# Substitutions in a minibinder against an anti-sigma factor antagonist

The target is an anti-sigma factor antagonist from Solirubrobacterales.

Target sequence: MTIPSFRIRVVRNDEATHILPAGELDIATTPALEQAIETATSEPGASVVLDLRELTFMDSTGLRTLAQTNARAEADGFSLAIVRGPRQIERVLEISGLGALLPLVDASPDAESDGAPA

The binder has 70 residues, forming two helices joined by a loop.

Starting binder sequence: NRSRRRLRILLEVFINMFRQFSQLIDRALNGDDDDDDDDDDGFTLEELERMQQSAQNILEDFIREIERQQ

Backbone model:
Amino acid sequence: MTIPSFRIRVVRNDEATHILPAGELDIATTPALEQAIETATSEPGASVVLDLRELTFMDSTGLRTLAQTNARAEADGFSLAIVRGPRQIERVLEISGLGALLPLVDASPDAESDGAPA
Amino acid sequence: NRSRRRLRILLEVFINMFRQFSQLIDRALNGDDDDDDDDDDGFTLEELERMQQSAQNILEDFIREIERQQ
Repeated sequence: MTIPSFRIRVVRNDEATHILPAGELDIATTPALEQAIETATSEPGASVVLDLRELTFMDSTGLRTLAQTNARAEADGFSLAIVRGPRQIERVLEISGLGALLPLVDASPDAESDGAPA
Repeated sequence: NRSRRRLRILLEVFINMFRQFSQLIDRALNGDDDDDDDDDDGFTLEELERMQQSAQNILEDFIREIERQQ
């Protein structure tokens, strides 16, 4: 095991499989992300959340992976949501025009708060 | 046909991205400053070059795939 800056966390719950890549998405790291996605989408009716919040950079290879995953979701009928990442990731999506085609959602810290004020 | 339409949209996205990054790189290399004090765009020259190179690699993959199908 090397000491890579890139990691992937996979967290399953009753509603979806959450895939949380961290670090940089490029040609060296996208294969690991693609494998995680294929595993999470192997069953009919899968629901997948790709969480980009821990990414620090994404090149065009990373964009290709996101676009191909979305195309698969439409063709295979699994549910896909993509949680928006930090500013650098948002800028890449904006300049490419791909952000308008992807199922982007905001992070849901309010969903956990559930209205329990201090 | 939906798959073919999707592929065309992706190709157009990557062509436009290559153009946008080329323009951003040109502004960075000129050193002129309409407004280039910093990265109000959030991209360094190194990052722009990585984006352009990866877009070119993807376009080359598209060309290879088209040639393989012929």

The target's site combines helical residues, including Ser60, Leu63, Arg64, Gln88, Arg91, Val92 and Ile95, with loop residues such as Glu24, Asp26 and Phe57. All structures and binding outcomes here are computed predictions, not measurements. Each mutant is built from and compared with the current lead, initially the starting design.

## Phenylalanine 14 to tryptophan, aspartate 61 to isoleucine

Binder Phe14 rests against the target's Ser60, Leu63 and Arg64, and binder Asp61 forms a salt bridge with that arginine. What happens to affinity with these substitutions?

Prediction: Affinity falls sharply. No reliable bound structure emerges, so extra bulk and lost charge pairing are both possible causes.

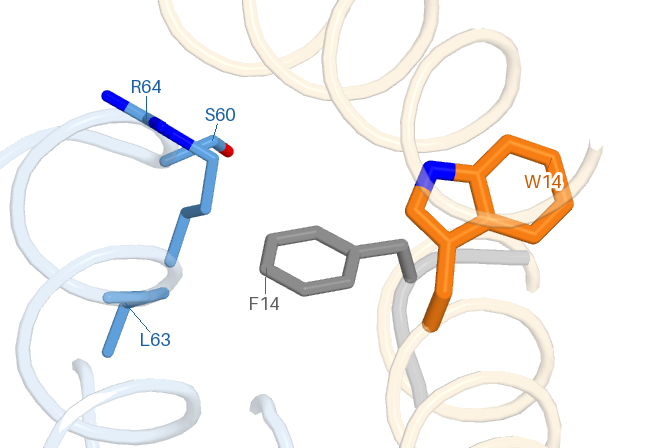
Phenylalanine 14 to tryptophan, with the old side chain gray, the new one orange, and target Ser60, Leu63 and Arg64 blue. Here and below, any dashes link polar atoms that lie close in one sampled model; a bond that most other predictions lack is treated as absent in the text.

## Phenylalanine 14 to isoleucine, methionine 17 to isoleucine

Binder Met17 shares target Ser60 and Leu63 with binder Phe14 and also touches target Ser96. Does binding weaken when both become isoleucine?

Prediction: No, it stays about level, and the lead is unchanged. Ile14 makes no lasting contact, while Ile17 keeps target Leu63 and Ser96. The ring at 14 appears dispensable in this pairing.

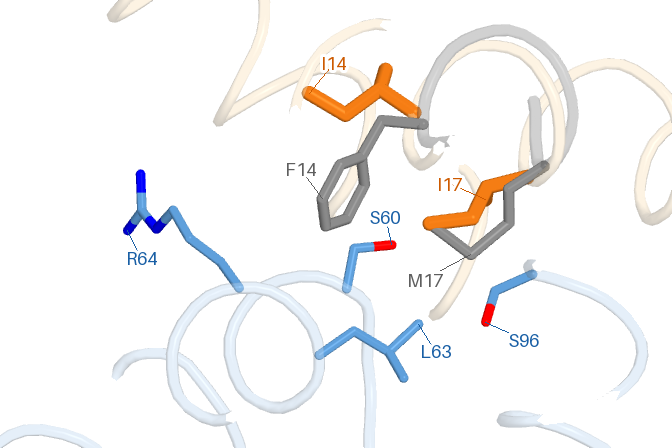
Isoleucine substitutions at 14 and 17, beside target Ser60, Leu63, Arg64 and Ser96.

## Methionine 51 to serine

Binder Met51 lies against target Phe57, Asp59 and Val92, its backbone hydrogen-bonded to target Ser60. Would you expect serine to help engagement?

Prediction: No, it should hinder engagement severely. The binder cannot be placed with confidence; serine is probably too small and polar for this patch.

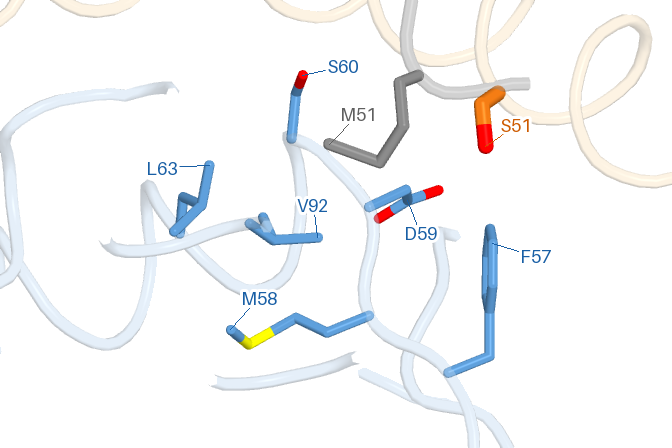
Methionine 51 to serine, near target Phe57, Asp59 and Val92.

## Phenylalanine 18 to tyrosine, leucine 24 to methionine

Binder Phe18 has no stable target contact, and binder Leu24 only grazes target Ile95. Which way does affinity move with these substitutions?

Prediction: Upward, and both join the current lead. Met24 settles against target Ile95, while Tyr18 stays off the interface. Methionine's longer reach plausibly helps, though neither change is tested alone.

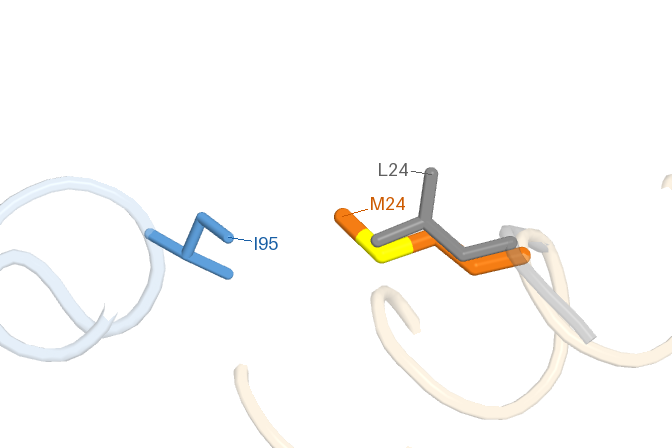
Leucine 24 to methionine, beside target Ile95.

## Glycine 42 to isoleucine

Gly42, in the binder's loop, just brushes target Gln88. What happens to affinity when isoleucine replaces it?

Prediction: Affinity rises, and Ile42 is carried forward. It meets target Arg87, Gln88 and Arg91, and its backbone hydrogen-bonds to Gln88. The carbon stems of these polar side chains likely offer it a surface for packing.

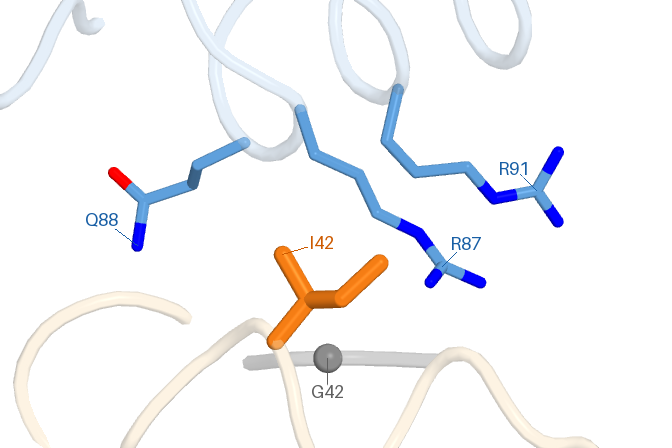
Glycine 42 to isoleucine, with target Arg87, Gln88 and Arg91.

## Phenylalanine 43 to histidine, serine 54 to proline

Binder Phe43 contacts target Gln88, Arg91, Val92 and Ile95; binder Ser54 touches target Asp59 and hydrogen-bonds to Ser60. Does binding weaken after these substitutions?

Prediction: Yes, greatly, leaving no dependable bound arrangement. Proline removes a hydroxyl and may distort the second helix, while histidine is more polar than phenylalanine. Either could be responsible.

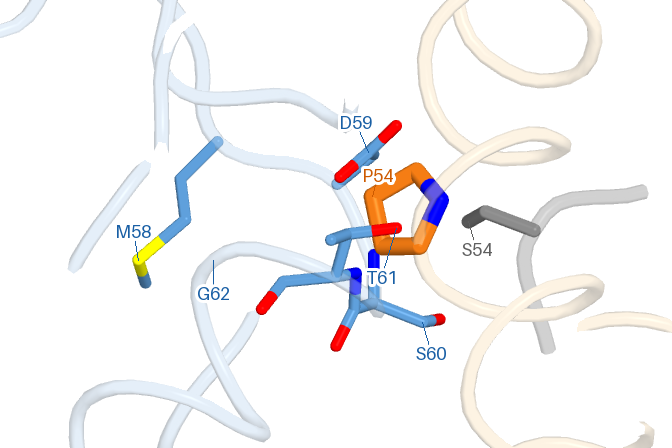
Serine 54 to proline, overlaid on the earlier design's pose near target Asp59 and Ser60.

## Methionine 17 to aspartate, alanine 55 to leucine

Binder Met17 touches target Ser60, Leu63 and Ser96, and binder Ala55 makes a backbone hydrogen bond to Ser60. Should this pair help engagement?

Prediction: No, it should hinder engagement badly. With no trustworthy complex to inspect, a buried charge at 17 and crowding at 55 remain guesses.

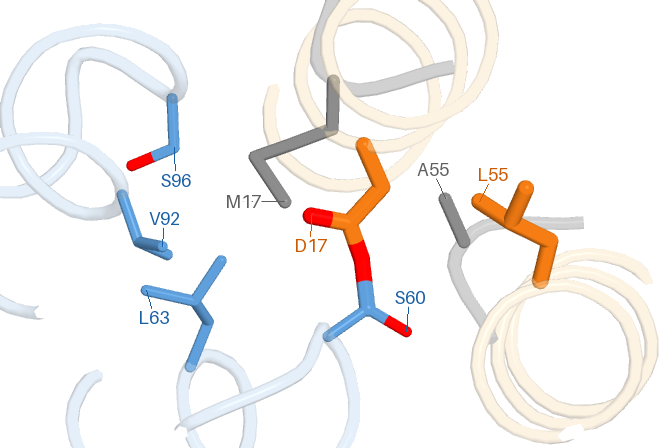
Methionine 17 to aspartate and alanine 55 to leucine, near target Ser60, Leu63 and Ser96.

## Aspartate 37 to glutamate, alanine 55 to glutamate

Binder Asp37 has no steady partner, whereas binder Ala55 bonds to target Ser60. Which way does affinity move with glutamate at both?

Prediction: Steeply downward. Glu37 remains unengaged, Glu55 hardly meets target Ser60, and binder Met51 loses its bond to that serine. As with leucine, position 55 may lack room for a larger side chain.

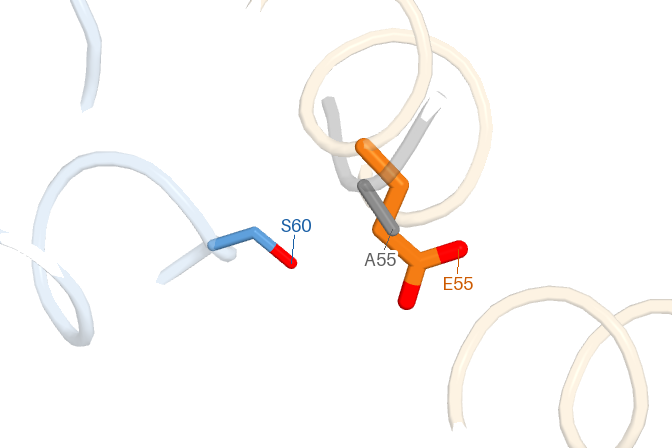
Alanine 55 to glutamate, beside target Ser60.

## Glutamate 47 to valine

Glu47, on the binder's second helix, leans on target Phe57 and hydrogen-bonds to target Gln88. What happens to affinity with valine there?

Prediction: Affinity falls sharply. Val47 only skims Phe57, and binder Met51 loses its bond to target Ser60. Valine apparently lacks both the reach and the polar tip needed.

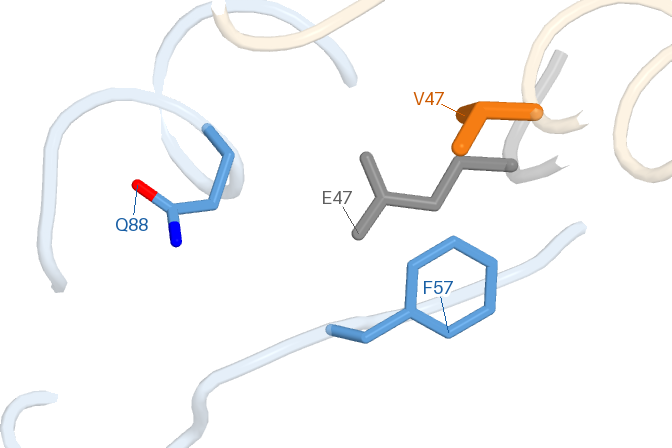
Glutamate 47 to valine, with target Phe57 and Gln88.

## Glutamate 47 to tyrosine

Does binding weaken if tyrosine takes binder Glu47's place against target Phe57 and Gln88?

Prediction: Yes, by a wide margin. Tyr47 touches both but makes no hydrogen bond, and binder Val13 loses contact with target Ser96. Packing alone seems a poor replacement for glutamate's bond.

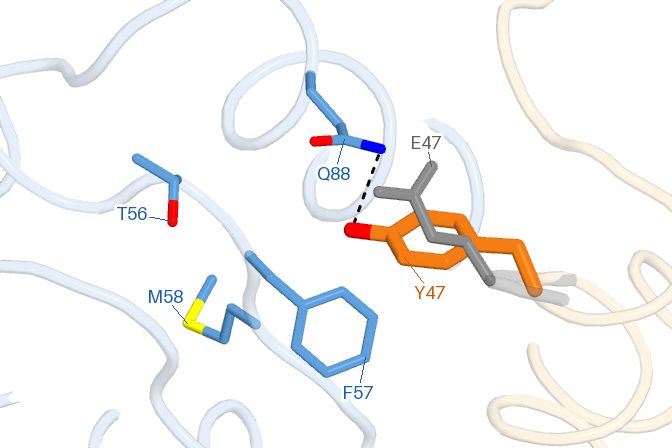
Glutamate 47 to tyrosine, near target Phe57 and Gln88.

## Arginine 6 to leucine, phenylalanine 43 to tyrosine

Binder Arg6 lightly touches target Ala71 and Glu74, while binder Phe43 covers target Gln88, Arg91, Val92 and Ile95. Would you expect these substitutions to help?

Prediction: No, they should strongly hinder engagement. Leu6 rests on target Ala71. Tyr43 hydrogen-bonds to the target backbone at Gln88 and Val92 but stops packing against Val92 and Ile95, and binder Glu47 and Met51 lose their hydrogen bonds. Accommodating the hydroxyl may shift the binder.

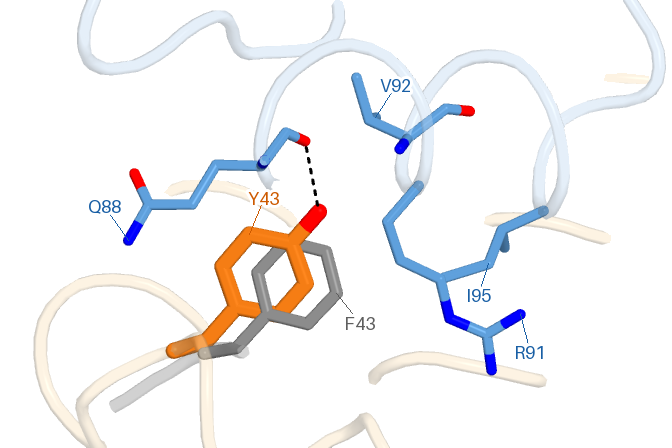
Phenylalanine 43 to tyrosine, among target Gln88, Arg91, Val92 and Ile95.

## Phenylalanine 43 to threonine, glutamate 47 to leucine

Binder Phe43 and Glu47 both engage target Gln88, one by packing and one by hydrogen bonding. Which way does affinity move when both are replaced?

Prediction: Far downward. No convincing complex is found, perhaps because threonine cannot fill the ring's space and leucine cannot supply the bond.

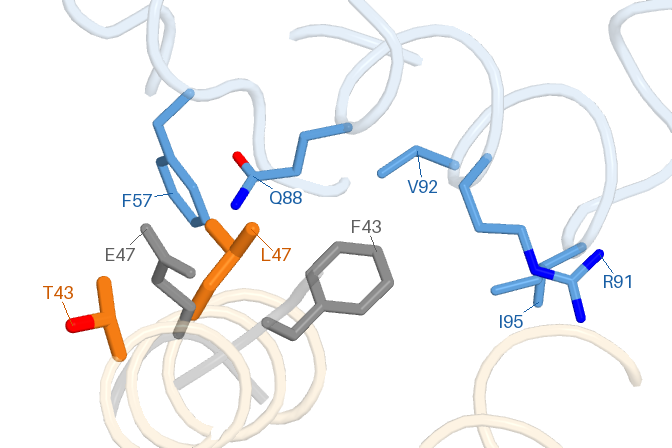
Phenylalanine 43 to threonine and glutamate 47 to leucine, overlaid on the earlier design's pose near target Phe57, Gln88 and Val92.

## Arginine 50 to lysine, methionine 51 to leucine

Binder Arg50 touches target Phe57 and forms salt bridges with Glu24 and Asp26; binder Met51 contacts target Phe57, Met58, Asp59 and Val92. What happens to affinity with this pair?

Prediction: Affinity falls. Lys50 loses both salt bridges and Leu51 loses target Met58, although binder Leu10 gains target Ala67. Lysine probably cannot span two carboxylates as arginine does, but leucine may contribute too.

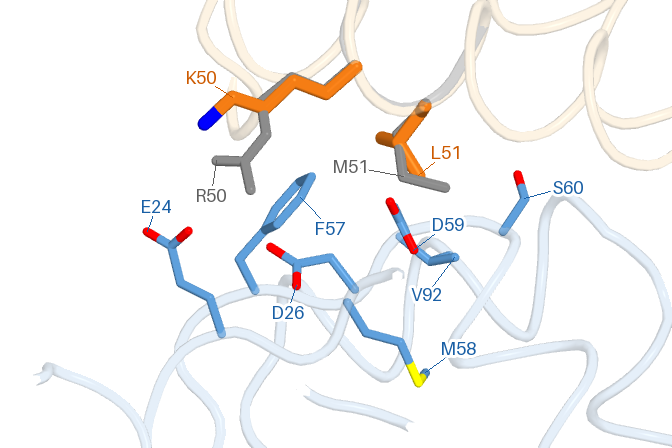
Arginine 50 to lysine and methionine 51 to leucine, near target Glu24, Asp26 and Phe57.

## Aspartate 39 to lysine, methionine 51 to isoleucine

Asp39, in the binder's loop, forms a salt bridge with target Arg91, and binder Met51 occupies the patch around target Phe57. Does binding weaken after these substitutions?

Prediction: No, it strengthens instead, and both enter the current lead. Lys39 lies against Arg91 despite their like charges. Ile51 keeps target Phe57, Asp59 and the Ser60 bond but loses Met58 and Val92, and binder Met17 leaves Ser60. The contacts do not explain the gain.

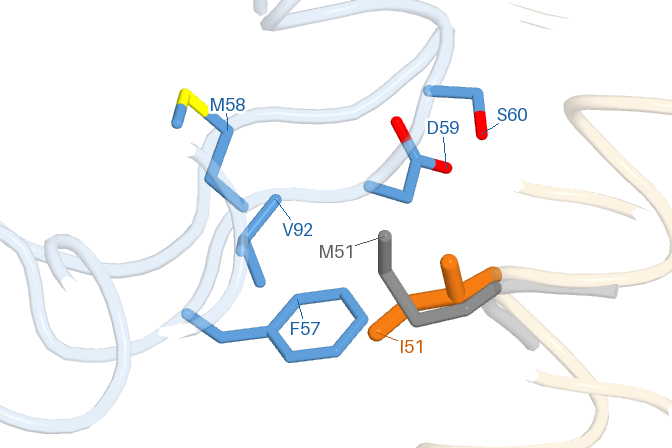
Methionine 51 to isoleucine, with target Phe57, Asp59 and Ser60.

## Methionine 17 to phenylalanine

Met17, on the binder's first helix, now touches target Leu63 and Ser96. Should phenylalanine help engagement?

Prediction: No, it should hinder it, even though Phe17 adds contacts with target Ser60, Val92 and Ile95. A rigid ring may fit less comfortably here than an aliphatic chain.

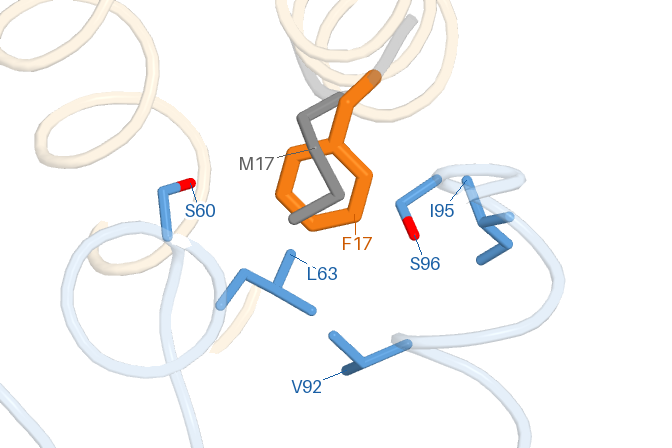
Methionine 17 to phenylalanine, among target Leu63, Val92, Ile95 and Ser96.

## Arginine 6 to phenylalanine, methionine 17 to phenylalanine

Binder Arg6 now touches target Ala71 and forms a salt bridge with Glu74; binder Met17 still meets target Leu63 and Ser96. Which way does affinity move with two phenylalanines?

Prediction: Downward. Phe6 contacts target Gln68 and Ala71 without the salt bridge. Phe17 repeats its broader contacts and could account for the decline itself.

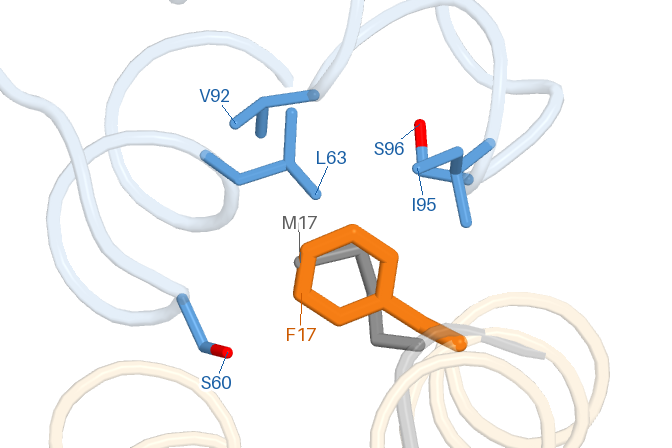
Methionine 17 to phenylalanine, near target Ser60, Leu63 and Ser96.

## Arginine 6 to histidine, isoleucine 51 to valine

Binder Arg6 pairs with target Glu74, and binder Ile51 sits against target Phe57 and Asp59. What happens to affinity with these substitutions?

Prediction: Affinity holds roughly steady, and the current lead stays. His6 keeps only target Ala71, while Val51 preserves isoleucine's contacts. This suggests the Glu74 salt bridge matters little.

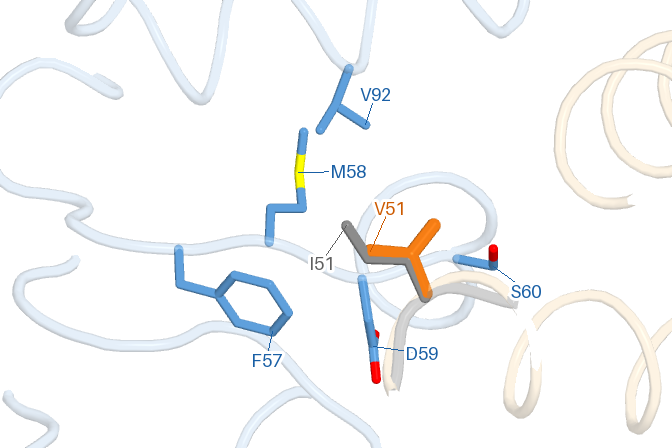
Isoleucine 51 to valine, beside target Phe57, Asp59 and Ser60.

## Methionine 17 to phenylalanine, glutamine 52 to arginine

Binder Met17 contacts target Leu63 and Ser96, whereas binder Gln52 has no regular partner. Does binding weaken with this pair?

Prediction: Yes, it weakens. Arg52 finds no partner either, and Phe17 makes the same added contacts, again suggesting a poorly fitting ring.

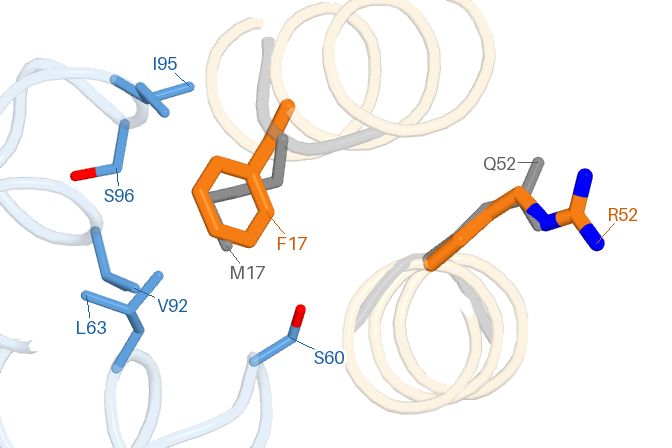
Methionine 17 to phenylalanine and glutamine 52 to arginine, with target Leu63, Ile95 and Ser96.

## What does this target want from a binder?

The best design carries Tyr18, Met24, Lys39, Ile42 and Ile51, and is predicted to bind far better than the start, with a confidently modelled interface.

Final binder sequence: NRSRRRLRILLEVFINMYRQFSQMIDRALNGDDDDDDDKDDIFTLEELERIQQSAQNILEDFIREIERQQ

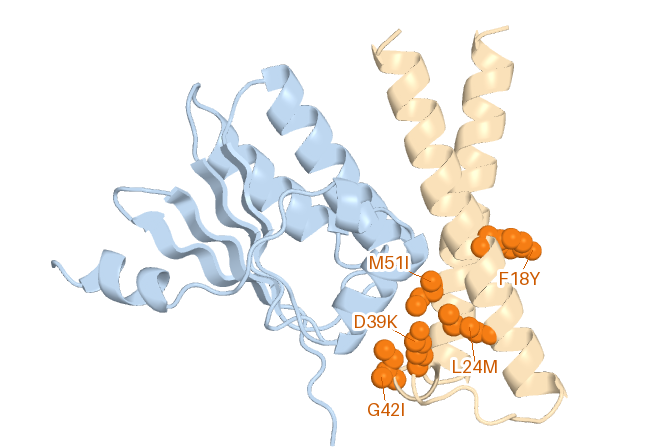
The final complex, with the target pale blue, the binder pale orange and the substituted side chains as orange spheres.

On the binder's second helix, the predictions favor Glu47 bonding to target Gln88, Arg50 pairing with target Glu24 and Asp26, and isoleucine or valine at 51 against target Phe57. Small binder residues, Ser54 and Ala55, suit the close approach to target Ser60.

In the binder's loop, they favor hydrophobic Ile42 and Phe43 against target Gln88 and Arg91. On its first helix, they favor methionine or isoleucine at 17 beside target Leu63, and probably Met24 reaching target Ile95.

The predictions argue against serine at binder position 51, valine or tyrosine at 47, and phenylalanine at 17. Paired substitutions also caution against polar residues at 43, aspartate at 17, proline at 54 and larger side chains at 55. More contacts alone do not ensure stronger predicted binding.